The target was a cysteine dioxygenase family protein from Paraburkholderia. Its binding site was made up mostly of loops, and a 71-residue helical minibinder lay across them.

Target sequence: MNEFKVSASREQIIGRLVGALSNDSTSPPLDLLPELRKVLTAARPLGEVLTERQRTGNCERYERDLLYSHPDGHFSIMLLTWQPGQRSPVHGHWTWCGYLVLKGALSEDHFGWEDGKLVQLGERLRSVGDVVVGEPSLHDVHRLGNPHHETAVSLHVYGVGKELIPTHINRIFDSVNV

Starting binder sequence: MKMTAEEIKKDLKEIYKGVKESKDPEIKKLFWQFRTAAIGLLYAVLKHPEEYEEFAEEYEKSKKELEKALQ

The predicted pose of the binder on its target:
């Protein structure tokens, strides 16, 4: 037996992710998050085949690259690149979602509500290979950021198509929500 | 009166049954938008009851859009 092991390309890894998410489209809603966790875990090899641009990002703000949007609006897959110090807004989610850390690390700050004000409840560092899945919740809010001196990269899946990305992923809580 | 988790699941299953044979991309798109809203309301009912009204509004809006497209 003569076997050369060929590493999967970016296209092959993304294709497997798309296939797995598309095949589970009729799964019961409560089984969705465990399945998303499994699918994202299987996408870990993507970290070895990032492009130079994906590893670099954007100095003005964290970069959001749409890798795939299901044509019927079932889900979208995005790659986020975080240069040192870049952070998301504090936000909750309209939709189910999950992410996988592919490079570097991300801090995840969790917030809750006390007397109409956001209060930080905790902080967790997410390292390469970590998978986080999230149920929809508008008031269970968080913020992701890169606290380190190296670029971080994460892969995200959201339960909306590309037309709804601007409006139906994040519920943003800036200074308006004291 | 608030929907129960079982009512949401039943509603989703019945609506899927009505659209599963459609080849219309718009019907499929509206269905997936409804399913995502239904998942949101389901979690509100089960875990985040203080969020029910916000998710119920999205649920009813997406359901109405889908039903209109099916007529």
């Amino acid at each position: 037996m003569n076997e050369f092991k060929v590493s999967a390309s970016r296209e092959q890894i993304i294709g497997r992710l798309v296939g797995a998410l598309s095949n589970d489209s009729t799964s019961p809603p409560l089984d969705l998050l465990p399945e998303l966790r499994k699918v994202l875990t299987a996408a870990r090899p993507l970290g070895e085949v990032l492009t130079e641009r994906q590893r670099t990002g954007n100095c003005e703000r964290y970069e959001r690259d749409l890798l795939y949007s299901h044509p019927d609006g079932h889900f979208s897959i995005m790659l986020l690149t975080w240069q040192p110090g870049q952070r998301s807004p504090v936000h909750g989610h309209w939709t189910w979602c999950g992410y996988l850390v592919l490079k570097g690390a991300l801090s995840e700050d969790h917030f809750g509500w006390e007397d109409g004000k956001l209060v930080q409840l905790g902080e967790r560092l997410r390292s390469v290979g970590d998978v986080v899945v999230g149920e929809p919740s508008l008031h269970d809010v968080h913020r992701l950021g890169n606290p380190h001196h190296e670029t971080a990269v994460s892969l995200h899946v959201y339960g909306v198509g590309k037309e709804l990305i601007p409006t139906h992923i994040n519920r943003i809580f800036d200074s308006v929500n004291v | 009166m608030k929907m129960t988790a079982e009512e949401i699941k039943k509603d989703l299953k019945e609506i899927y049954k009505g659209v599963k044979e459609s080849k219309d991309p718009e019907i499929k798109k509206l269905f997936w938008q409804f399913r995502t809203a239904a998942i949101g309301l389901l979690y509100a009912v089960l875990k985040h009851p203080e969020e029910y009204e916000e998710f119920a509004e999205e649920y009813e809006k997406s359901k109405k859009e889908l039903e209109k497209a099916l007529q």

All structures and binding outcomes here were predicted computationally, and none was measured in an experiment. Each variant was made from the best design so far, the incumbent, and compared with it. Mutations always refer to the binder.

The first variant, V19->I + K20->N + E58->L, was superior by the score and became the incumbent. In helix 1, I19 reached target D72, whereas valine had made no stable contact, and position 20 stayed off the interface. In helix 3, L58 lay against target W94 as the glutamate had, plausibly giving the indole a better nonpolar partner. Elsewhere, binder K28 gained a salt bridge to target D72 and binder K29 reached target E163 and L164, while binder L46 left target L30. No single mutation could be given the credit.

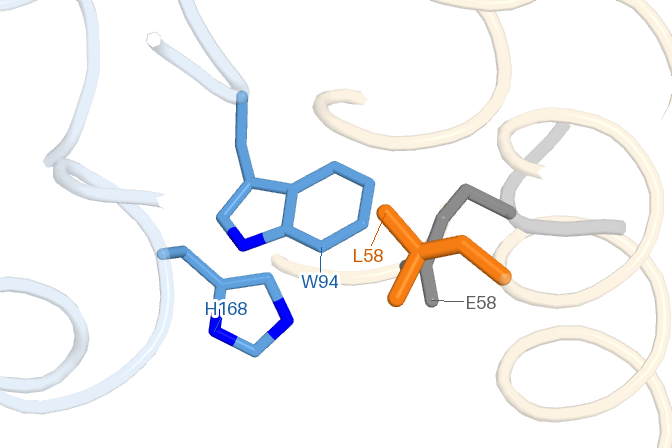
E58->L is shown with target W94 and H168, with the old side chain in gray, the new one in orange and target residues in blue. Each close-up shows one of several predicted models, with close polar atoms joined by dashes; the text counts only contacts that most of the models share.

G40->L, in helix 2, was far inferior by the score. The glycine had only grazed target P136, and with leucine the binder could not be placed with confidence. There was probably no room for a large side chain, although no reliable structure was available to confirm a clash.

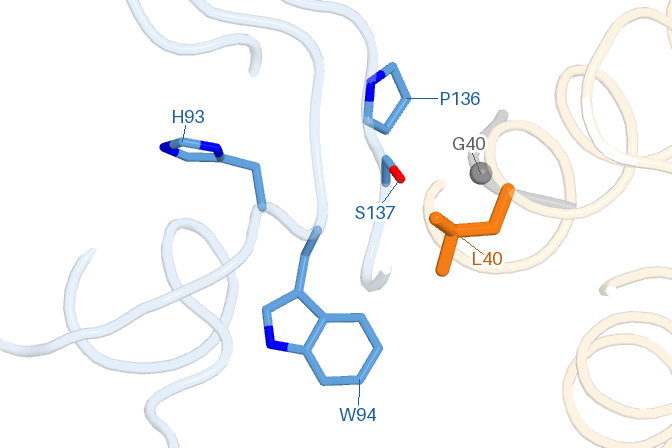
G40->L is shown beside target H93, W94, P136 and S137.

With Y16->T + E50->K + F55->I, predicted affinity was much lower. Binder Y16 had rested on target T26 and H74, but threonine only brushed target S25. Position 50 lost its marginal contact with target H139. In helix 3, F55 had spanned target W94, P136 and L138, of which isoleucine kept only L138. The whole binder also shifted. Losing two aromatic rings was a likely cause, but their effects could not be separated.

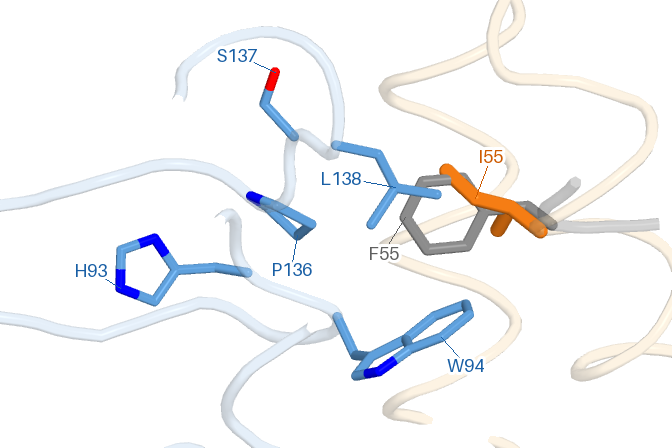
F55->I is shown among target H93, W94, P136, S137 and L138.

K28->G was predicted to be damaging. This helix 2 lysine had formed a salt bridge with target D72, while glycine made no lasting contact, and neighbouring binder K29 slipped off target L164. The missing charge pair could explain the result, perhaps along with glycine's poor helix propensity.

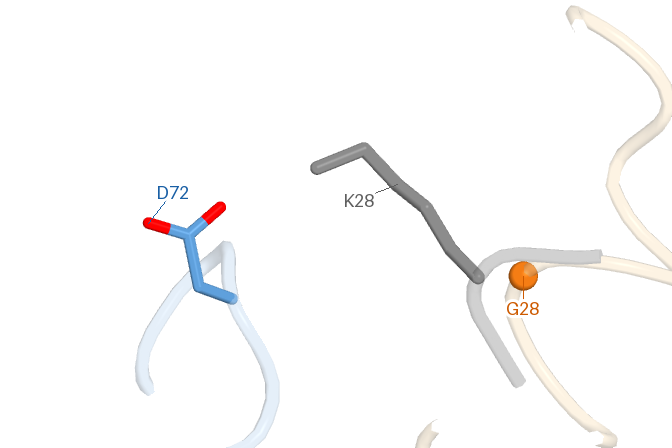
K28->G is shown next to target D72.

R35->E lowered predicted affinity. From helix 2, the arginine had hydrogen-bonded to the backbone of target G73 and to target H74, and had also lain against that histidine. Glutamate hardly reached H74. Being shorter and unable to donate hydrogen bonds when charged, it was presumably a poor substitute at this loop.

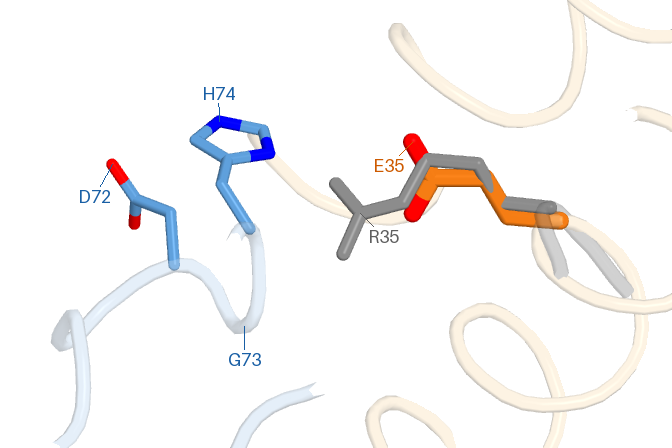
R35->E is shown with target D72, G73 and H74.

I39->H, further along helix 2, was inferior by the score. Both side chains sat against target P29, and the only listed loss was the packing of binder E51 against target S137. The contacts therefore explained little, though a polar imidazole may have suited the proline ring less well than an aliphatic group did.

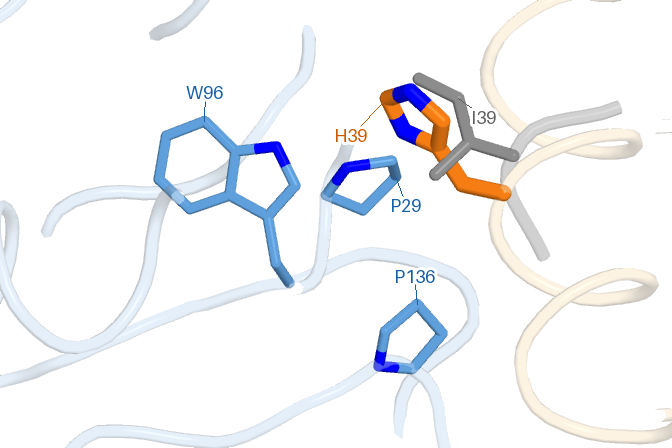
I39->H is shown near target P29, W96 and P136.

For F55->T, predicted affinity was lower. Threonine gave up the phenyl ring's contacts with target W94 and P136 and only skimmed L138, while binder K29 lost target E163. A small polar residue apparently could not cover this largely nonpolar patch.

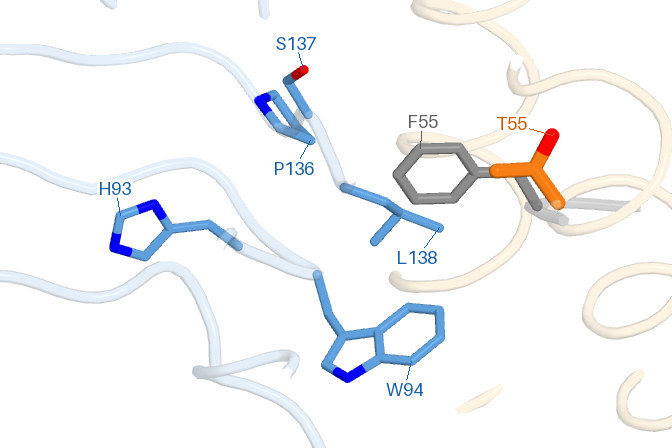
F55->T is shown with target H93, W94, P136, S137 and L138.

F55->L was predicted to be severely damaging. Leucine kept target L138 but lost W94 and P136, and renewed contact between binder L46 and target L30 did not compensate. Hydrophobicity alone thus seemed insufficient without the reach and flat face of the ring. The contacts did not explain why the penalty was larger than for threonine.

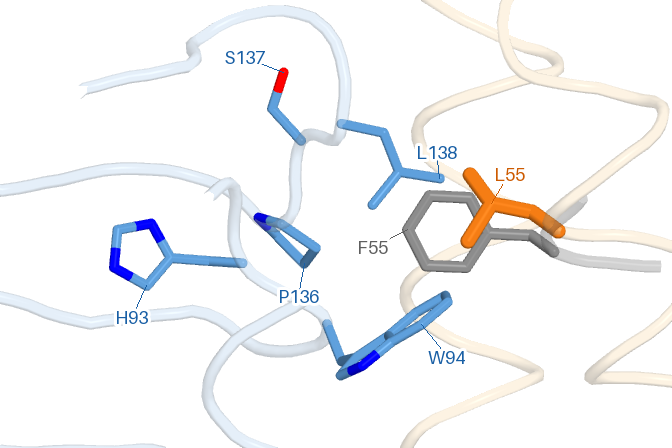
F55->L is shown beside target H93, W94, P136, S137 and L138.

W32->F raised predicted affinity and was carried forward. The helix 2 tryptophan had lain against target D72 and G73 and donated a hydrogen bond to the D72 backbone. Phenylalanine lost that bond but kept the packing and extended it to target E163 and L164, while binder L46 returned to target L30. The smaller ring probably fitted better between the two target segments, which may have been worth more than the hydrogen bond.

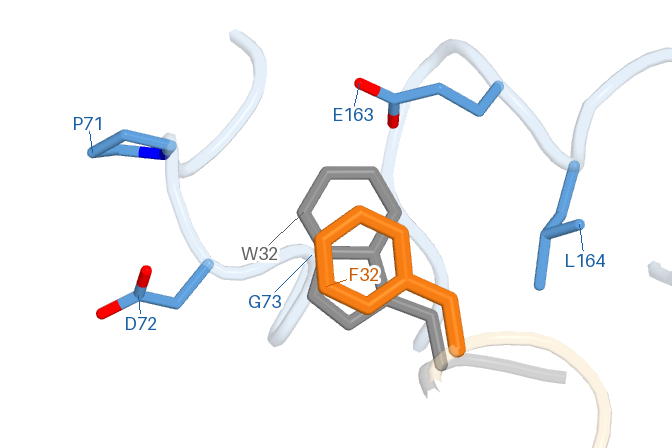
W32->F is shown among target P71, D72, G73, E163 and L164.

Y43->I was inferior to the new incumbent by the score. Isoleucine still met target L30, E135 and P136 from helix 2, but had no hydroxyl to replace the tyrosine's hydrogen bond to the backbone of target P29. Binder L12, F32 and T36 also lost contact with target P28, E163 and V160, respectively, suggesting that the tyrosine helped seat the wider interface.

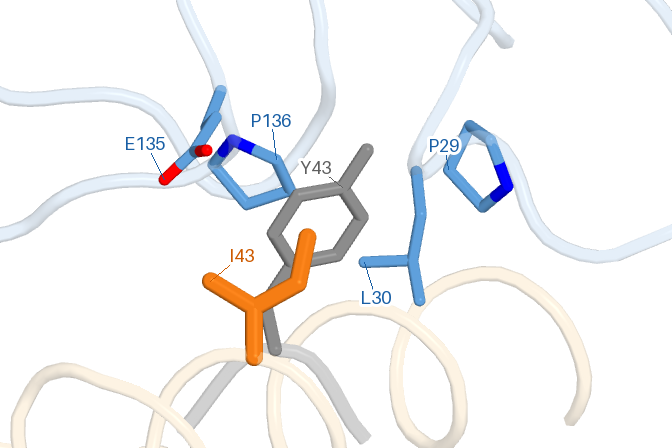
Y43->I is shown with target P29, L30, E135 and P136.

F32->K was predicted to be damaging. Lysine stayed against target D72, hydrogen-bonded to the target P71 backbone and formed a salt bridge with target E163, but it lost the ring's contacts with G73 and L164. Binder I19 and K28 both let go of target D72 as well. The new polar interactions apparently did not repay the lost packing and the broken K28 salt bridge, even between two acidic residues.

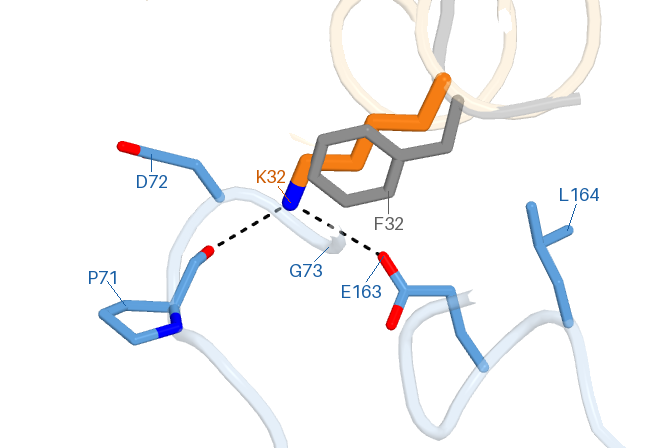
F32->K is shown near target P71, D72, G73, E163 and L164.

E54->D was predicted to be advantageous, and this variant became the incumbent. The helix 3 glutamate had touched target W94 and L138 and paired with target R171, whereas aspartate kept only L138. Binder F55 exchanged target L138 for S137, and binder E51 stopped packing against L138. The shorter side chain may have let its neighbours settle differently, but the contacts, mostly losses, gave no clear reason for the gain.

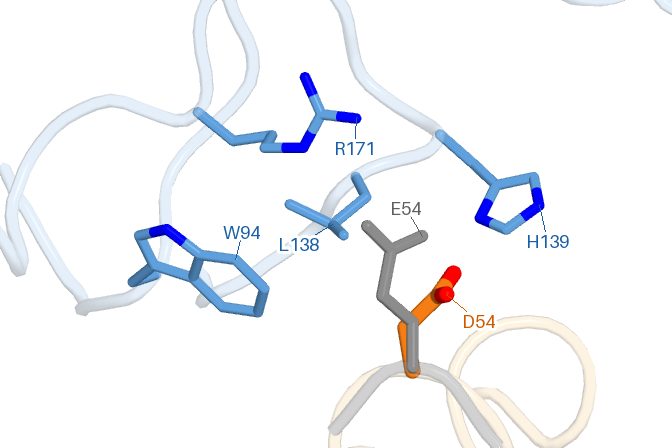
E54->D is shown with target W94, L138, H139 and R171.

The combination F32->M + E50->N + F55->L was far inferior by the score. Methionine held on to target D72 and G73 but not E163 or L164. Binder N50 replaced packing against target H139 with a hydrogen bond, while binder E51 lost its own bond to that histidine. Leucine met target L138 in place of W94, P136 and S137. Its earlier result made F55->L a suspect, though the other mutations could have contributed.

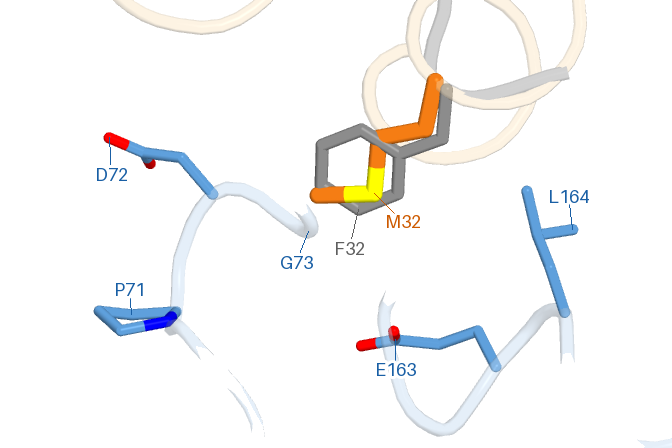
F32->M is shown beside target P71, D72, G73, E163 and L164.

K28->H gave much lower predicted affinity. Histidine made no persistent contact, so the salt bridge to target D72 vanished, and binder F32 came away from target E163 and L164. Histidine is shorter than lysine and mostly uncharged at neutral pH. Taken with the glycine variant, this pointed to a need for a long, positive side chain.

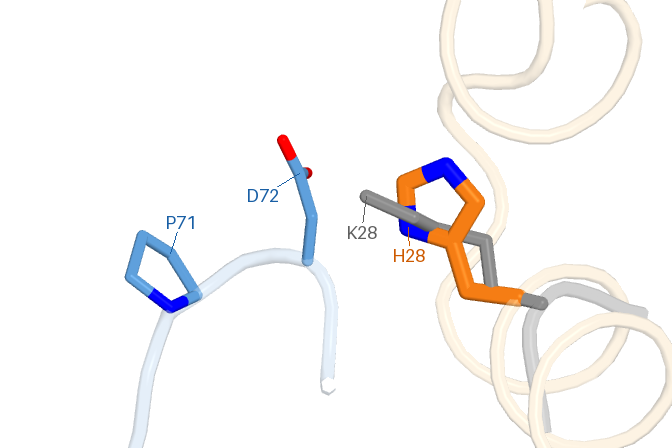
K28->H is shown next to target P71 and D72.

I39->V + L46->V + D54->P was predicted to be tolerated, with essentially no change, and the incumbent stayed. Each position kept its target partner: P29 for V39, L30 for V46 and L138 for P54. Smaller aliphatic groups seemed adequate at the two helix 2 positions, and even a proline was accommodated in helix 3, although opposing effects might have cancelled.

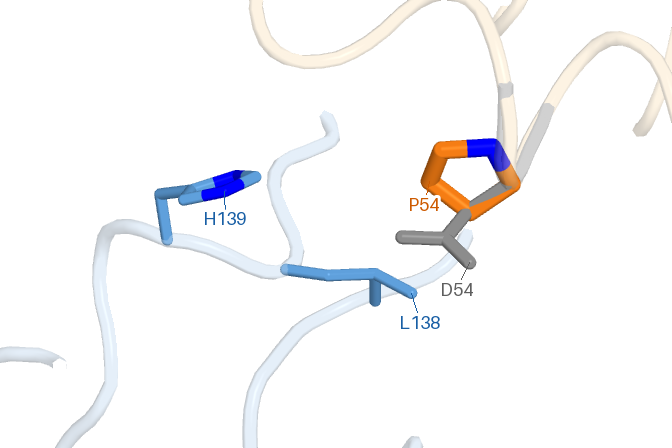
D54->P is shown with target L138 and H139.

L42->H was predicted to be highly damaging. This helix 2 leucine had nestled against target P28 and L30, and histidine held neither. Binder E51 also lost a hydrogen bond to target H139. A surface of proline and leucine side chains offers an imidazole no polar partner, which likely made it a poor match.

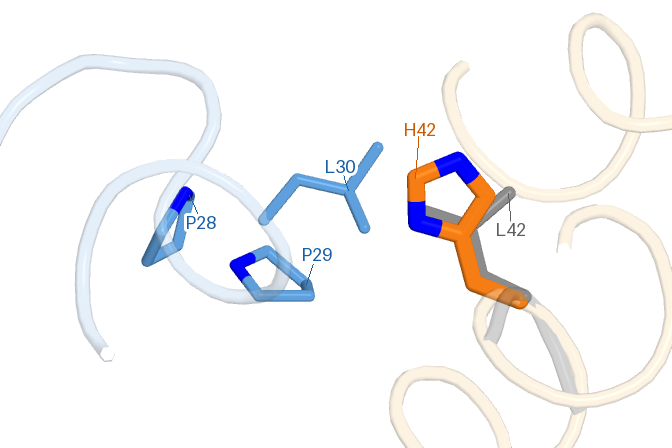
L42->H is shown near target P28, P29 and L30.

F55->L, made alone on the incumbent that now carried F32 and D54, was far inferior by the score. Leucine traded target W94, P136 and S137 for L138. Binder E51 lost a hydrogen bond to target H139, and binder D54 left target L138. This mutation was therefore enough to cause a large predicted loss without the accompanying changes at positions 32 and 50.

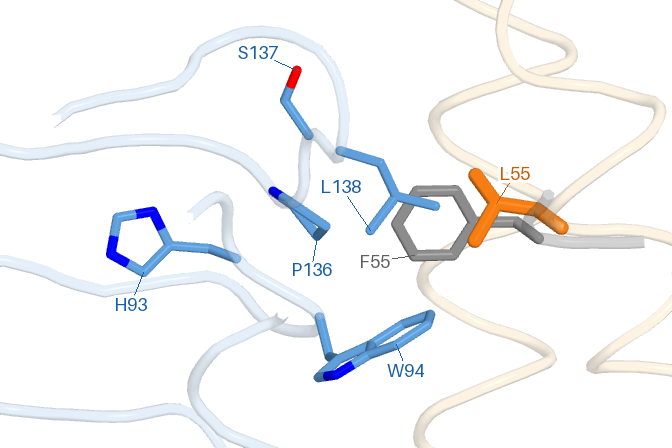
F55->L is shown among target H93, W94, P136, S137 and L138.

With L42->A, predicted affinity was lower. Alanine lost target P28 and made only glancing contact with target L30. A methyl group was presumably too small to fill the space, though it cost less than the bulkier, polar histidine had.

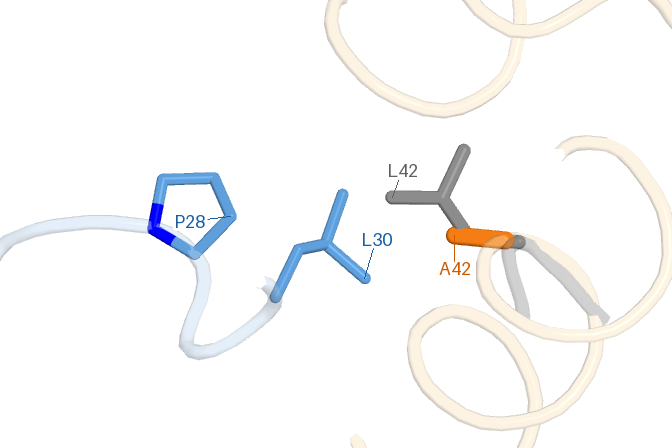
L42->A is shown beside target P28 and L30.

The best design overall carried V19->I + K20->N + W32->F + E54->D + E58->L. It was far superior to the starting binder by the score, and its interface was predicted with confidence.

Final binder sequence: MKMTAEEIKKDLKEIYKGINESKDPEIKKLFFQFRTAAIGLLYAVLKHPEEYEDFAELYEKSKKELEKALQ

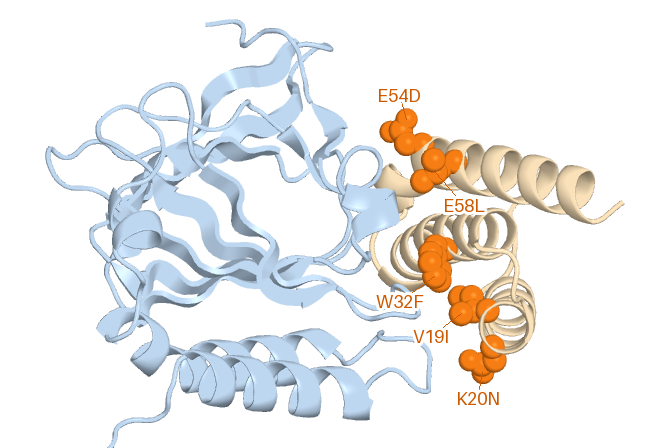
The whole final complex is shown with the target in pale blue, the binder in pale orange and the side chains that differ from the start as orange spheres.

Against this target, the predictions favored well-fitted aromatic rings at three binder positions. These were phenylalanine at 55 against target W94, P136 and S137, phenylalanine at 32 between the target D72 loop and E163 and L164, and tyrosine at 43 bonded to the target P29 backbone. They also favored aliphatic side chains along target P28 to L30, particularly leucine at binder 42, with valine tolerated at 39 and 46 in combination. The preferred polar anchors were binder K28, paired with target D72, and binder R35, bonded to the same loop. Aspartate was favored over glutamate at 54, while binder I19, N20 and L58 were supported only as a group. Binder K47, H48 and E51 made polar contacts along target E135 to H139 but were never mutated.

The predictions argued against replacing binder G40 with something as bulky as leucine, putting histidine at 39 or 42, trimming 42 to alanine, removing the positive charge at 28 or reversing it at 35, and giving up the rings at 32, 43 or, above all, 55.